The target is the probable GTP-binding protein EngB from Bacillota.

Target sequence: MIIRKAELETVCGYTSRIPDHDRPEIAFAGKSNVGKSSLINCLLERKSLARTSSSPGKTQTINFYNVNDQMYLTDLPGYGYAKITLAEKEKWGEMIEHYLHTSQQLCAVFLLLDIRHAPQENDVRMYEWMEYQGYAPIIIATKKDKIKKTEVDRQLNLIRETLHMPEDAAVIPFSAETREGREEIWALMEQLTGCEKEPEKAGPVKTRDPEKKPRWKETGRTSAKKTIKQRRKKQEKTASRKKGKPGKRK

Starting minibinder: SEKILRIVDYQIKIRAKNPTPKLPRFLIKEIVGAADNGNDALAELVLRNLLDIIRKHKEFQDFILDFFEEEADKSKNPEMMDRFGDELIAEVLK

Here is the predicted structure of the unmutated complex.
Amino acid sequence: MIIRKAELETVCGYTSRIPDHDRPEIAFAGKSNVGKSSLINCLLERKSLARTSSSPGKTQTINFYNVNDQMYLTDLPGYGYAKITLAEKEKWGEMIEHYLHTSQQLCAVFLLLDIRHAPQENDVRMYEWMEYQGYAPIIIATKKDKIKKTEVDRQLNLIRETLHMPEDAAVIPFSAETREGREEIWALMEQLTGCEKEPEKAGPVKTRDPEKKPRWKETGRTSAKKTIKQRRKKQEKTASRKKGKPGKRK
Amino acid sequence: SEKILRIVDYQIKIRAKNPTPKLPRFLIKEIVGAADNGNDALAELVLRNLLDIIRKHKEFQDFILDFFEEEADKSKNPEMMDRFGDELIAEVLK
């Protein structure tokens, strides 16, 4: 992605309405101090557009960063503060659950983990909770520059093992310091959102040969619609017989 | 690239465990968008997931046929949309 515009557009608090728009969204979750703000700034080529949440008891927000008037990066509030009340944890859960259920435009969720450590119990619970909500989080293993190159594969495997990840689930190593992983993350986001790196040159719209009528639109669709209708009627008759008393035959 | 396709496939499969009408709507838009952008690999991958939804969730078949026709008529790639349409119909008729 070539960044032409990056700005914080919308900030949602606990009671805020989730914006209704037609642009795709990619969300980012992670513990405080995992490097989420540094990742967002690195992706957007900015120094301090995204700010680190630093204190328990601060108002938690969902921040929507507009990229090129094409998509949003959604910065979810951090989790895993050492001294958080049960009420604060419940508010966090309700806010994020509301976002995940309300947004029509959310394409994927990235979960950030520090590559230097095995995921902790609260990271495992966050991953499992997001899976339960219907999202398989894509893992970004942050701070790659803080470990030796020979240790990277071991730490990625430790993350996969601790989270009980499927073999095909990706873990993407990243460093805000070196920018390693930035291009891979953008390539994935571009595919998930359908946003292109550069607009293709306007070419002619392909048209059908007027003599080649598509079978699926004419006879095929009609046949399929009849089949669906017939199956629905048959299923309704079976449901009525199940509700009907067997004693009529006894 | 293969890694990216596997990630996308897994994301869609997890969402398919408890689908609402939002899922087939999203898949149809992704098929058309990928085909229009020349990303045939992604279009094929999303199509396979849509065929799985048709097979597993018969309650969505009517919506899928109607919405696919509407979006396919807007496509820049009618030949691919016609091939995909034939595959959707074939899956419904099974």

All structures and binding outcomes here come from prediction, and none has been measured.

Trial 1. If you make N37→W/D86→M in the starting binder, predicted binding stays about where it is. On binder helix 2, N37 rests against the target's E196, whereas the larger tryptophan lies along target residues K197, E198 and K201. On helix 5, D86 hydrogen-bonds to the backbone of the target's W216, and methionine replaces that bond with packing against R215 and W216. Gains and losses may simply cancel, and the starting design remains the running best.

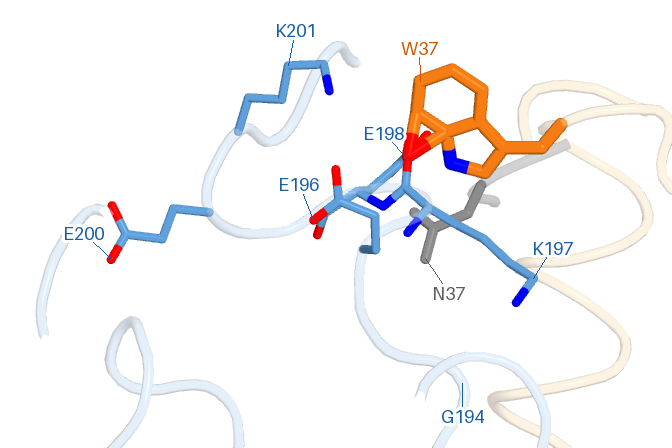
N37→W beside target residues E196, K197, E198 and K201, with the old side chain in gray, the new one in orange and the target's residues in blue. The close-ups each come from a single predicted structure, whose polar contacts are dashed; the discussion ignores those that don't recur across predictions.

Trial 2. Relative to the running best, I14→R/R15→W makes the predicted interaction much weaker. Both positions are on helix 1, where I14 sits against the target's A136 and R15 only grazes its L106, C107 and G134. The variant cannot be placed reliably on the target, so there are no new contacts to interpret. A charge at a nonpolar contact and a bulky ring next door could each be harmful, but their effects cannot be separated. Neither is kept.

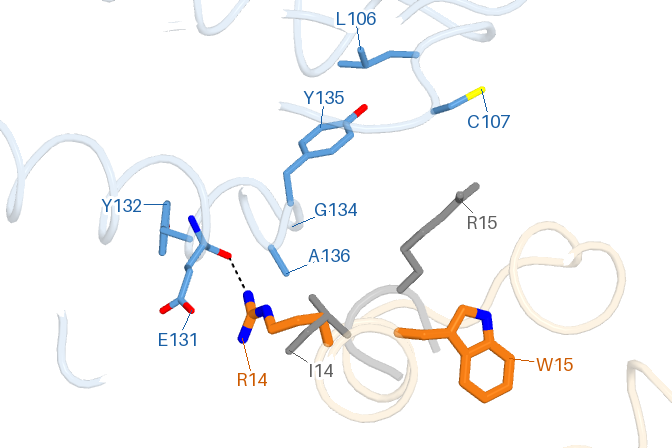
I14→R/R15→W, with target residues L106, C107, G134 and A136.

Trial 3. Carrying K22→L/K76→A, the binder is expected to attach less firmly. K22, on helix 2, donates a hydrogen bond to the backbone of the target's H101. A leucine side chain cannot do that and leans on the target's Q104 instead. In a binder loop, K76 brushes target residues V205 and K206, while alanine finds no consistent partner. The binder's D62 and D66 also lose their salt bridges to the target's K225. Lost polar pairings are a plausible cause, and the pair is dropped.

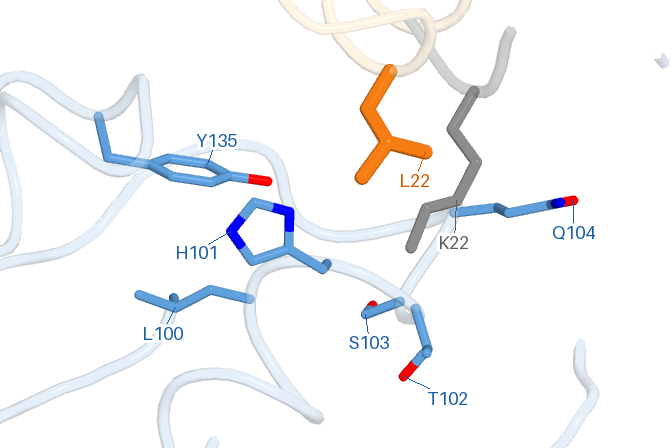
K22→L near target residues L100, H101, S103 and Q104.

Trial 4. For G33→R, the computed verdict is a greatly improved binder. Glycine at this helix 2 position makes no lasting contact. Arginine reaches the target's P24 and G194 and hydrogen-bonds to the backbone of its T193. It probably suits the site because its long stem can pack while its tip donates to a backbone carbonyl. Helix 1 also gains packing, including V8 against the target's Q191, although the binder's K3 loses its salt bridge to the target's E184. This variant becomes the running best.

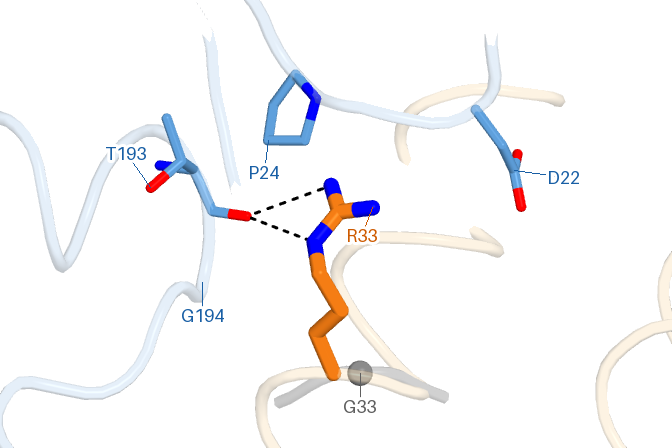
G33→R with target residues D22, P24, T193 and G194.

Trial 5. Make G85→Y/I89→V on helix 5, and predicted binding goes down. G85 hardly reaches the target's W216, whereas tyrosine lies against both R215 and W216. Shortening I89 moves its contact from the target's W216 and G220 to A224. The added ring may not make up for the isoleucine's fit, or it may itself shift the helix. Both substitutions are left behind.

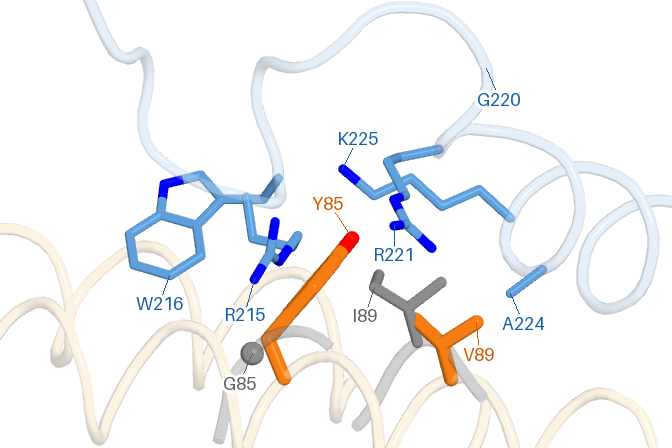
G85→Y/I89→V alongside target residues R215, W216, G220 and A224.

Trial 6. Compared with the running best, I7→V leaves the modelled interaction far weaker. I7, on helix 1, nestles against the target's A170 and L188. Valine keeps L188 but touches the target's I138 instead of A170. Along the same helix, V8, Y10 and Q11 lose their respective contacts with target residues Q191, D168 and L192, though other contacts appear. Just one carbon is removed, which suggests that filling this hydrophobic patch sets the seating of the whole helix. I7 stays.

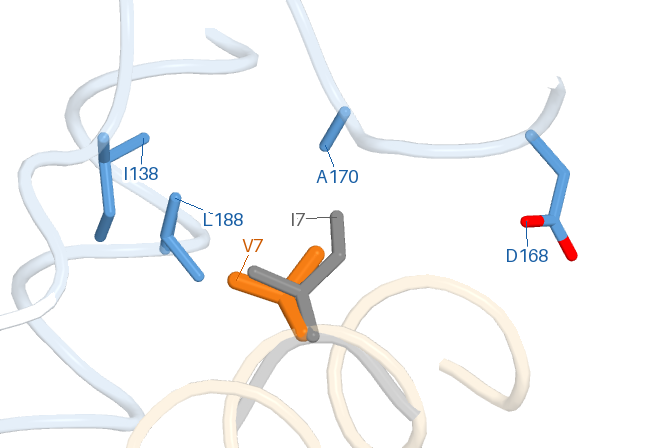
I7→V among target residues I138, D168, A170 and L188.

Trial 7. With N37→S, the binder is predicted to hold on much less firmly. In the running best, N37 hydrogen-bonds to the backbone of the target's G194 as well as touching its E196. Serine keeps only the E196 contact, probably because it is too short to make the bond. Tryptophan is tolerated here in trial 1, alongside D86→M, but that comparison lacks both R33 and the G194 bond. The value of asparagine may therefore depend on its surroundings. N37 is retained.

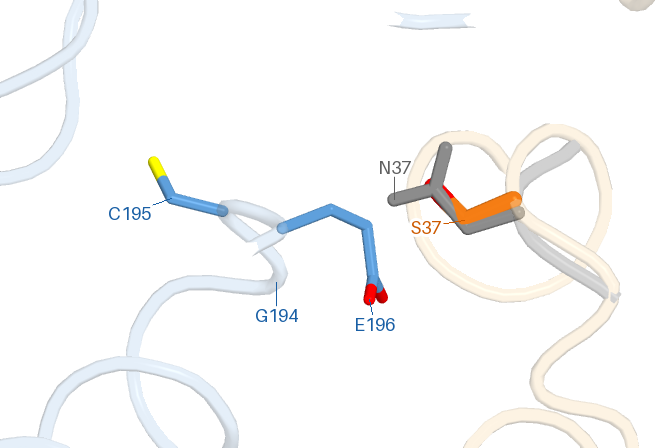
N37→S next to target residues G194, C195 and E196.

Trial 8. The F26→W variant comes out as a roughly equivalent binder in the prediction. F26, on helix 2, contacts the target's P24, Q105 and C107. Tryptophan keeps only C107 of these, but its ring NH allows a hydrogen bond to the backbone of the target's L192. This looks like an even exchange of packing for a polar contact, and the running best is unchanged.

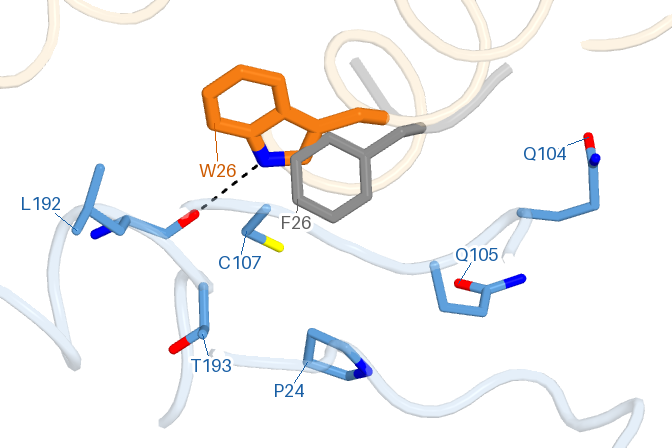
F26→W with target residues P24, Q105, C107 and L192.

Trial 9. If you introduce Q11→V/L65→I, predicted binding falls. On helix 1, Q11 touches the target's I138 and L192 and hydrogen-bonds to its A136 backbone. Valine preserves the packing but has no polar group for the bond. On helix 4, isoleucine at 65 keeps the target's K225 and trades its A224 for R221. The missing hydrogen bond is a reasonable suspect, although neither substitution is tested alone. Neither is carried forward.

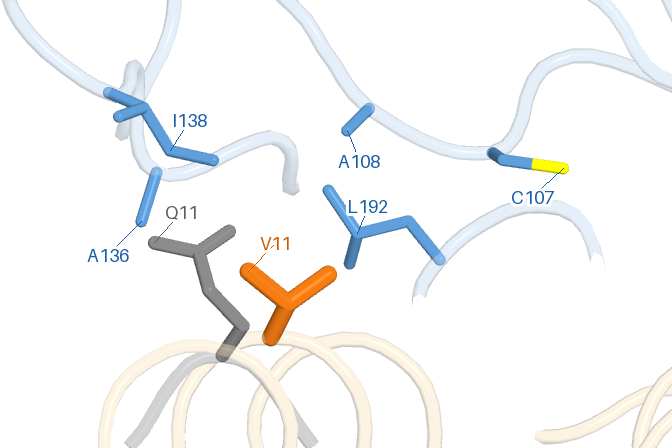
Q11→V beside target residues A136, I138 and L192.

Trial 10. Against the running best, K22→S/L42→Q weakens the computed interaction. Here K22 hydrogen-bonds to the target's Y135 and to the backbone of its L100 and S103, while lying against its Q104. Serine keeps the Y135 bond and finds the target's L106 backbone, but gives up the rest. On helix 3, L42 rests on the target's Q191, and glutamine makes no stable contact. Shorter reach at 22, lost packing at 42, or both could be responsible. The pair is discarded.

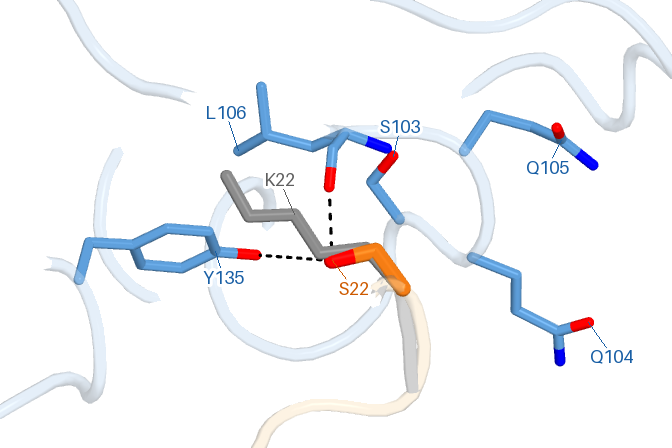
K22→S, with the old binder overlaid on the new pose, near target residues S103, Q104, L106 and Y135.

Trial 11. Carrying R15→P/V92→L, the binder is expected to attach far less firmly. In the running best, R15 hydrogen-bonds to the target backbone at L106 and C107 and lies against its C107 and Y135. Proline merely skims the target's G134, and it also tends to disrupt helices. On helix 5, leucine at 92 keeps valine's contact with the target's A224 and its backbone hydrogen bond to R231, but loses I228. Proline is the likelier culprit on chemical grounds, though that remains an inference. Neither substitution is adopted.

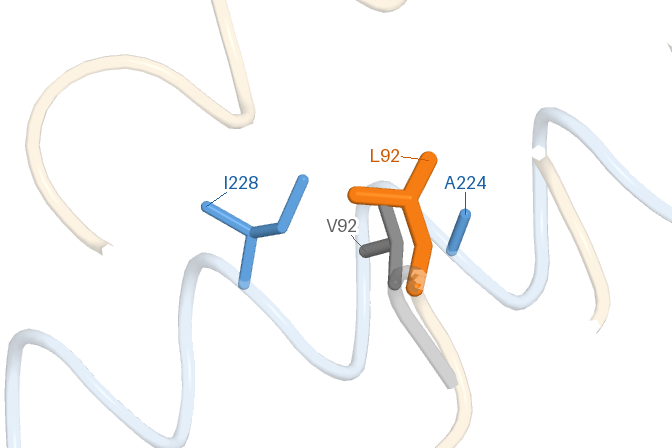
V92→L with target residues A224 and I228.

Trial 12. For F26→Y/V92→Y, the predicted verdict is an improved binder. Y26 keeps the target's C107, gives up its P24 and Q105, and hydrogen-bonds to its L192 backbone, much as tryptophan does without benefit in trial 8. Y92 has the same target partners as valine: A224, I228 and, through its own backbone, R231. A hydroxyl at 26 might bond with better geometry, or a ring at 92 might cover the target helix more fully, but the contacts do not settle it. Both enter the running best.

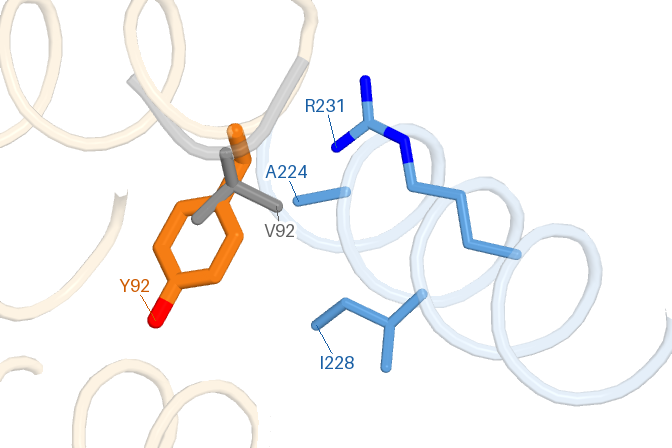
V92→Y alongside target residues A224, I228 and R231.

Trial 13. If you add I14→F/E30→L, predicted binding goes up. Where I14 touches only the target's A136, phenylalanine spreads across its E131, G134, Y135 and A136. On helix 2, leucine at 30 meets the target's T193 just as glutamate does, but without a charge. Broader coverage by the ring is the more visible change, though a nonpolar residue at 30 may help too. The binder's R15 loses its bond to the target's L106 backbone, and the variant nevertheless becomes the running best.

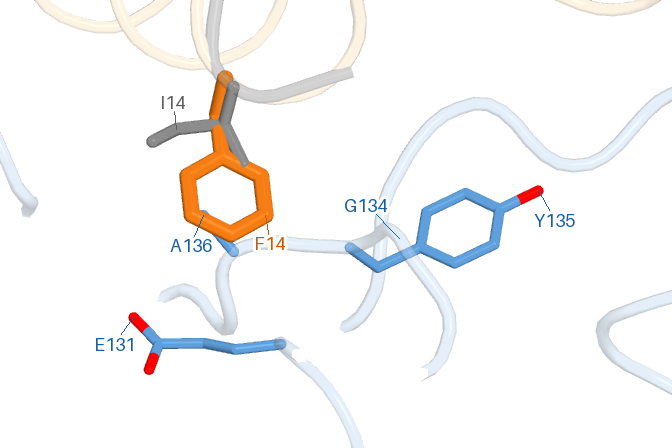
I14→F with target residues E131, G134, Y135 and A136.

Trial 14. Relative to the running best, K76→Q/D86→W makes the predicted interaction neither clearly stronger nor weaker. The loop residue K76 shares a backbone-to-backbone hydrogen bond with the target's K206, while glutamine only brushes its K201 and R208. At 86, tryptophan exchanges a salt bridge with the target's R215 for packing across R215, W216 and G220. As in trial 1, a pair that puts a larger nonpolar residue at 86 brings no net gain, and it is not kept.

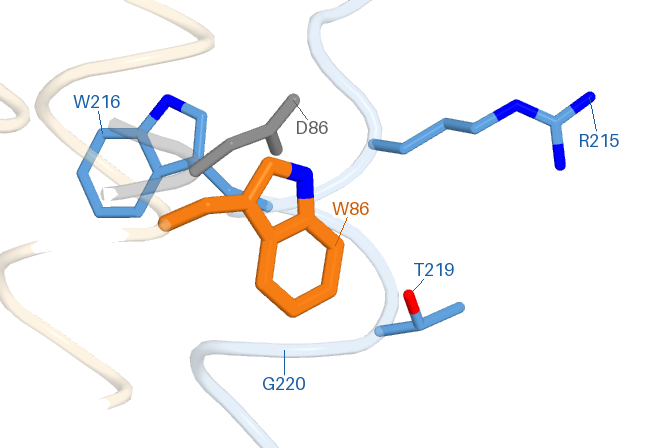
D86→W near target residues R215, W216 and G220.

The best design overall is the trial 13 variant, which carries I14→F/F26→Y/E30→L/G33→R/V92→Y. It is predicted to bind far better than the start, with a confidently modelled interface.

Its sequence: SEKILRIVDYQIKFRAKNPTPKLPRYLIKLIVRAADNGNDALAELVLRNLLDIIRKHKEFQDFILDFFEEEADKSKNPEMMDRFGDELIAEYLK

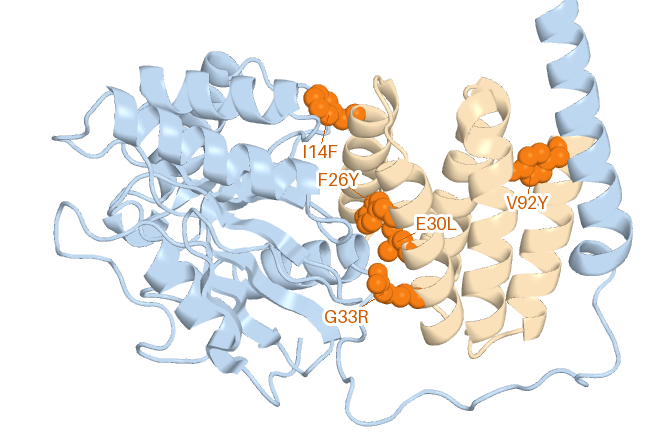
The whole final complex, with the target in pale blue, the binder in pale orange and the side chains that differ from the start as orange spheres.

Against EngB, the predictions favor a helix 1 that fits the surface around the target's A136, A170 and L188 closely. That means isoleucine at binder position 7 and, on the evidence of paired substitutions, glutamine at 11, an aromatic ring at 14 and arginine at 15. On helix 2 they favor side chains that can reach and hydrogen-bond to the target's backbone, most clearly R33 and N37, and probably K22. Position 26 accepts several aromatics, and the best design has leucines at 30 and 42.

Helices 4 and 5 of that design meet the target's basic stretch from R208 to R232 with acidic residues at 62, 66, 69, 73, 82 and 86, though 86 appears tolerant of change. The binder's I89 covers the target's W216, and its Y92 covers the target's A224 and I228. The predictions argue against shortening I7 or N37. With less certainty about the individual residues, they also disfavor proline in helix 1, a charge at 14 beside a bulky ring at 15, nonpolar replacements at 11 and 22, a polar residue at 42, and a large residue at 85 paired with a smaller one at 89.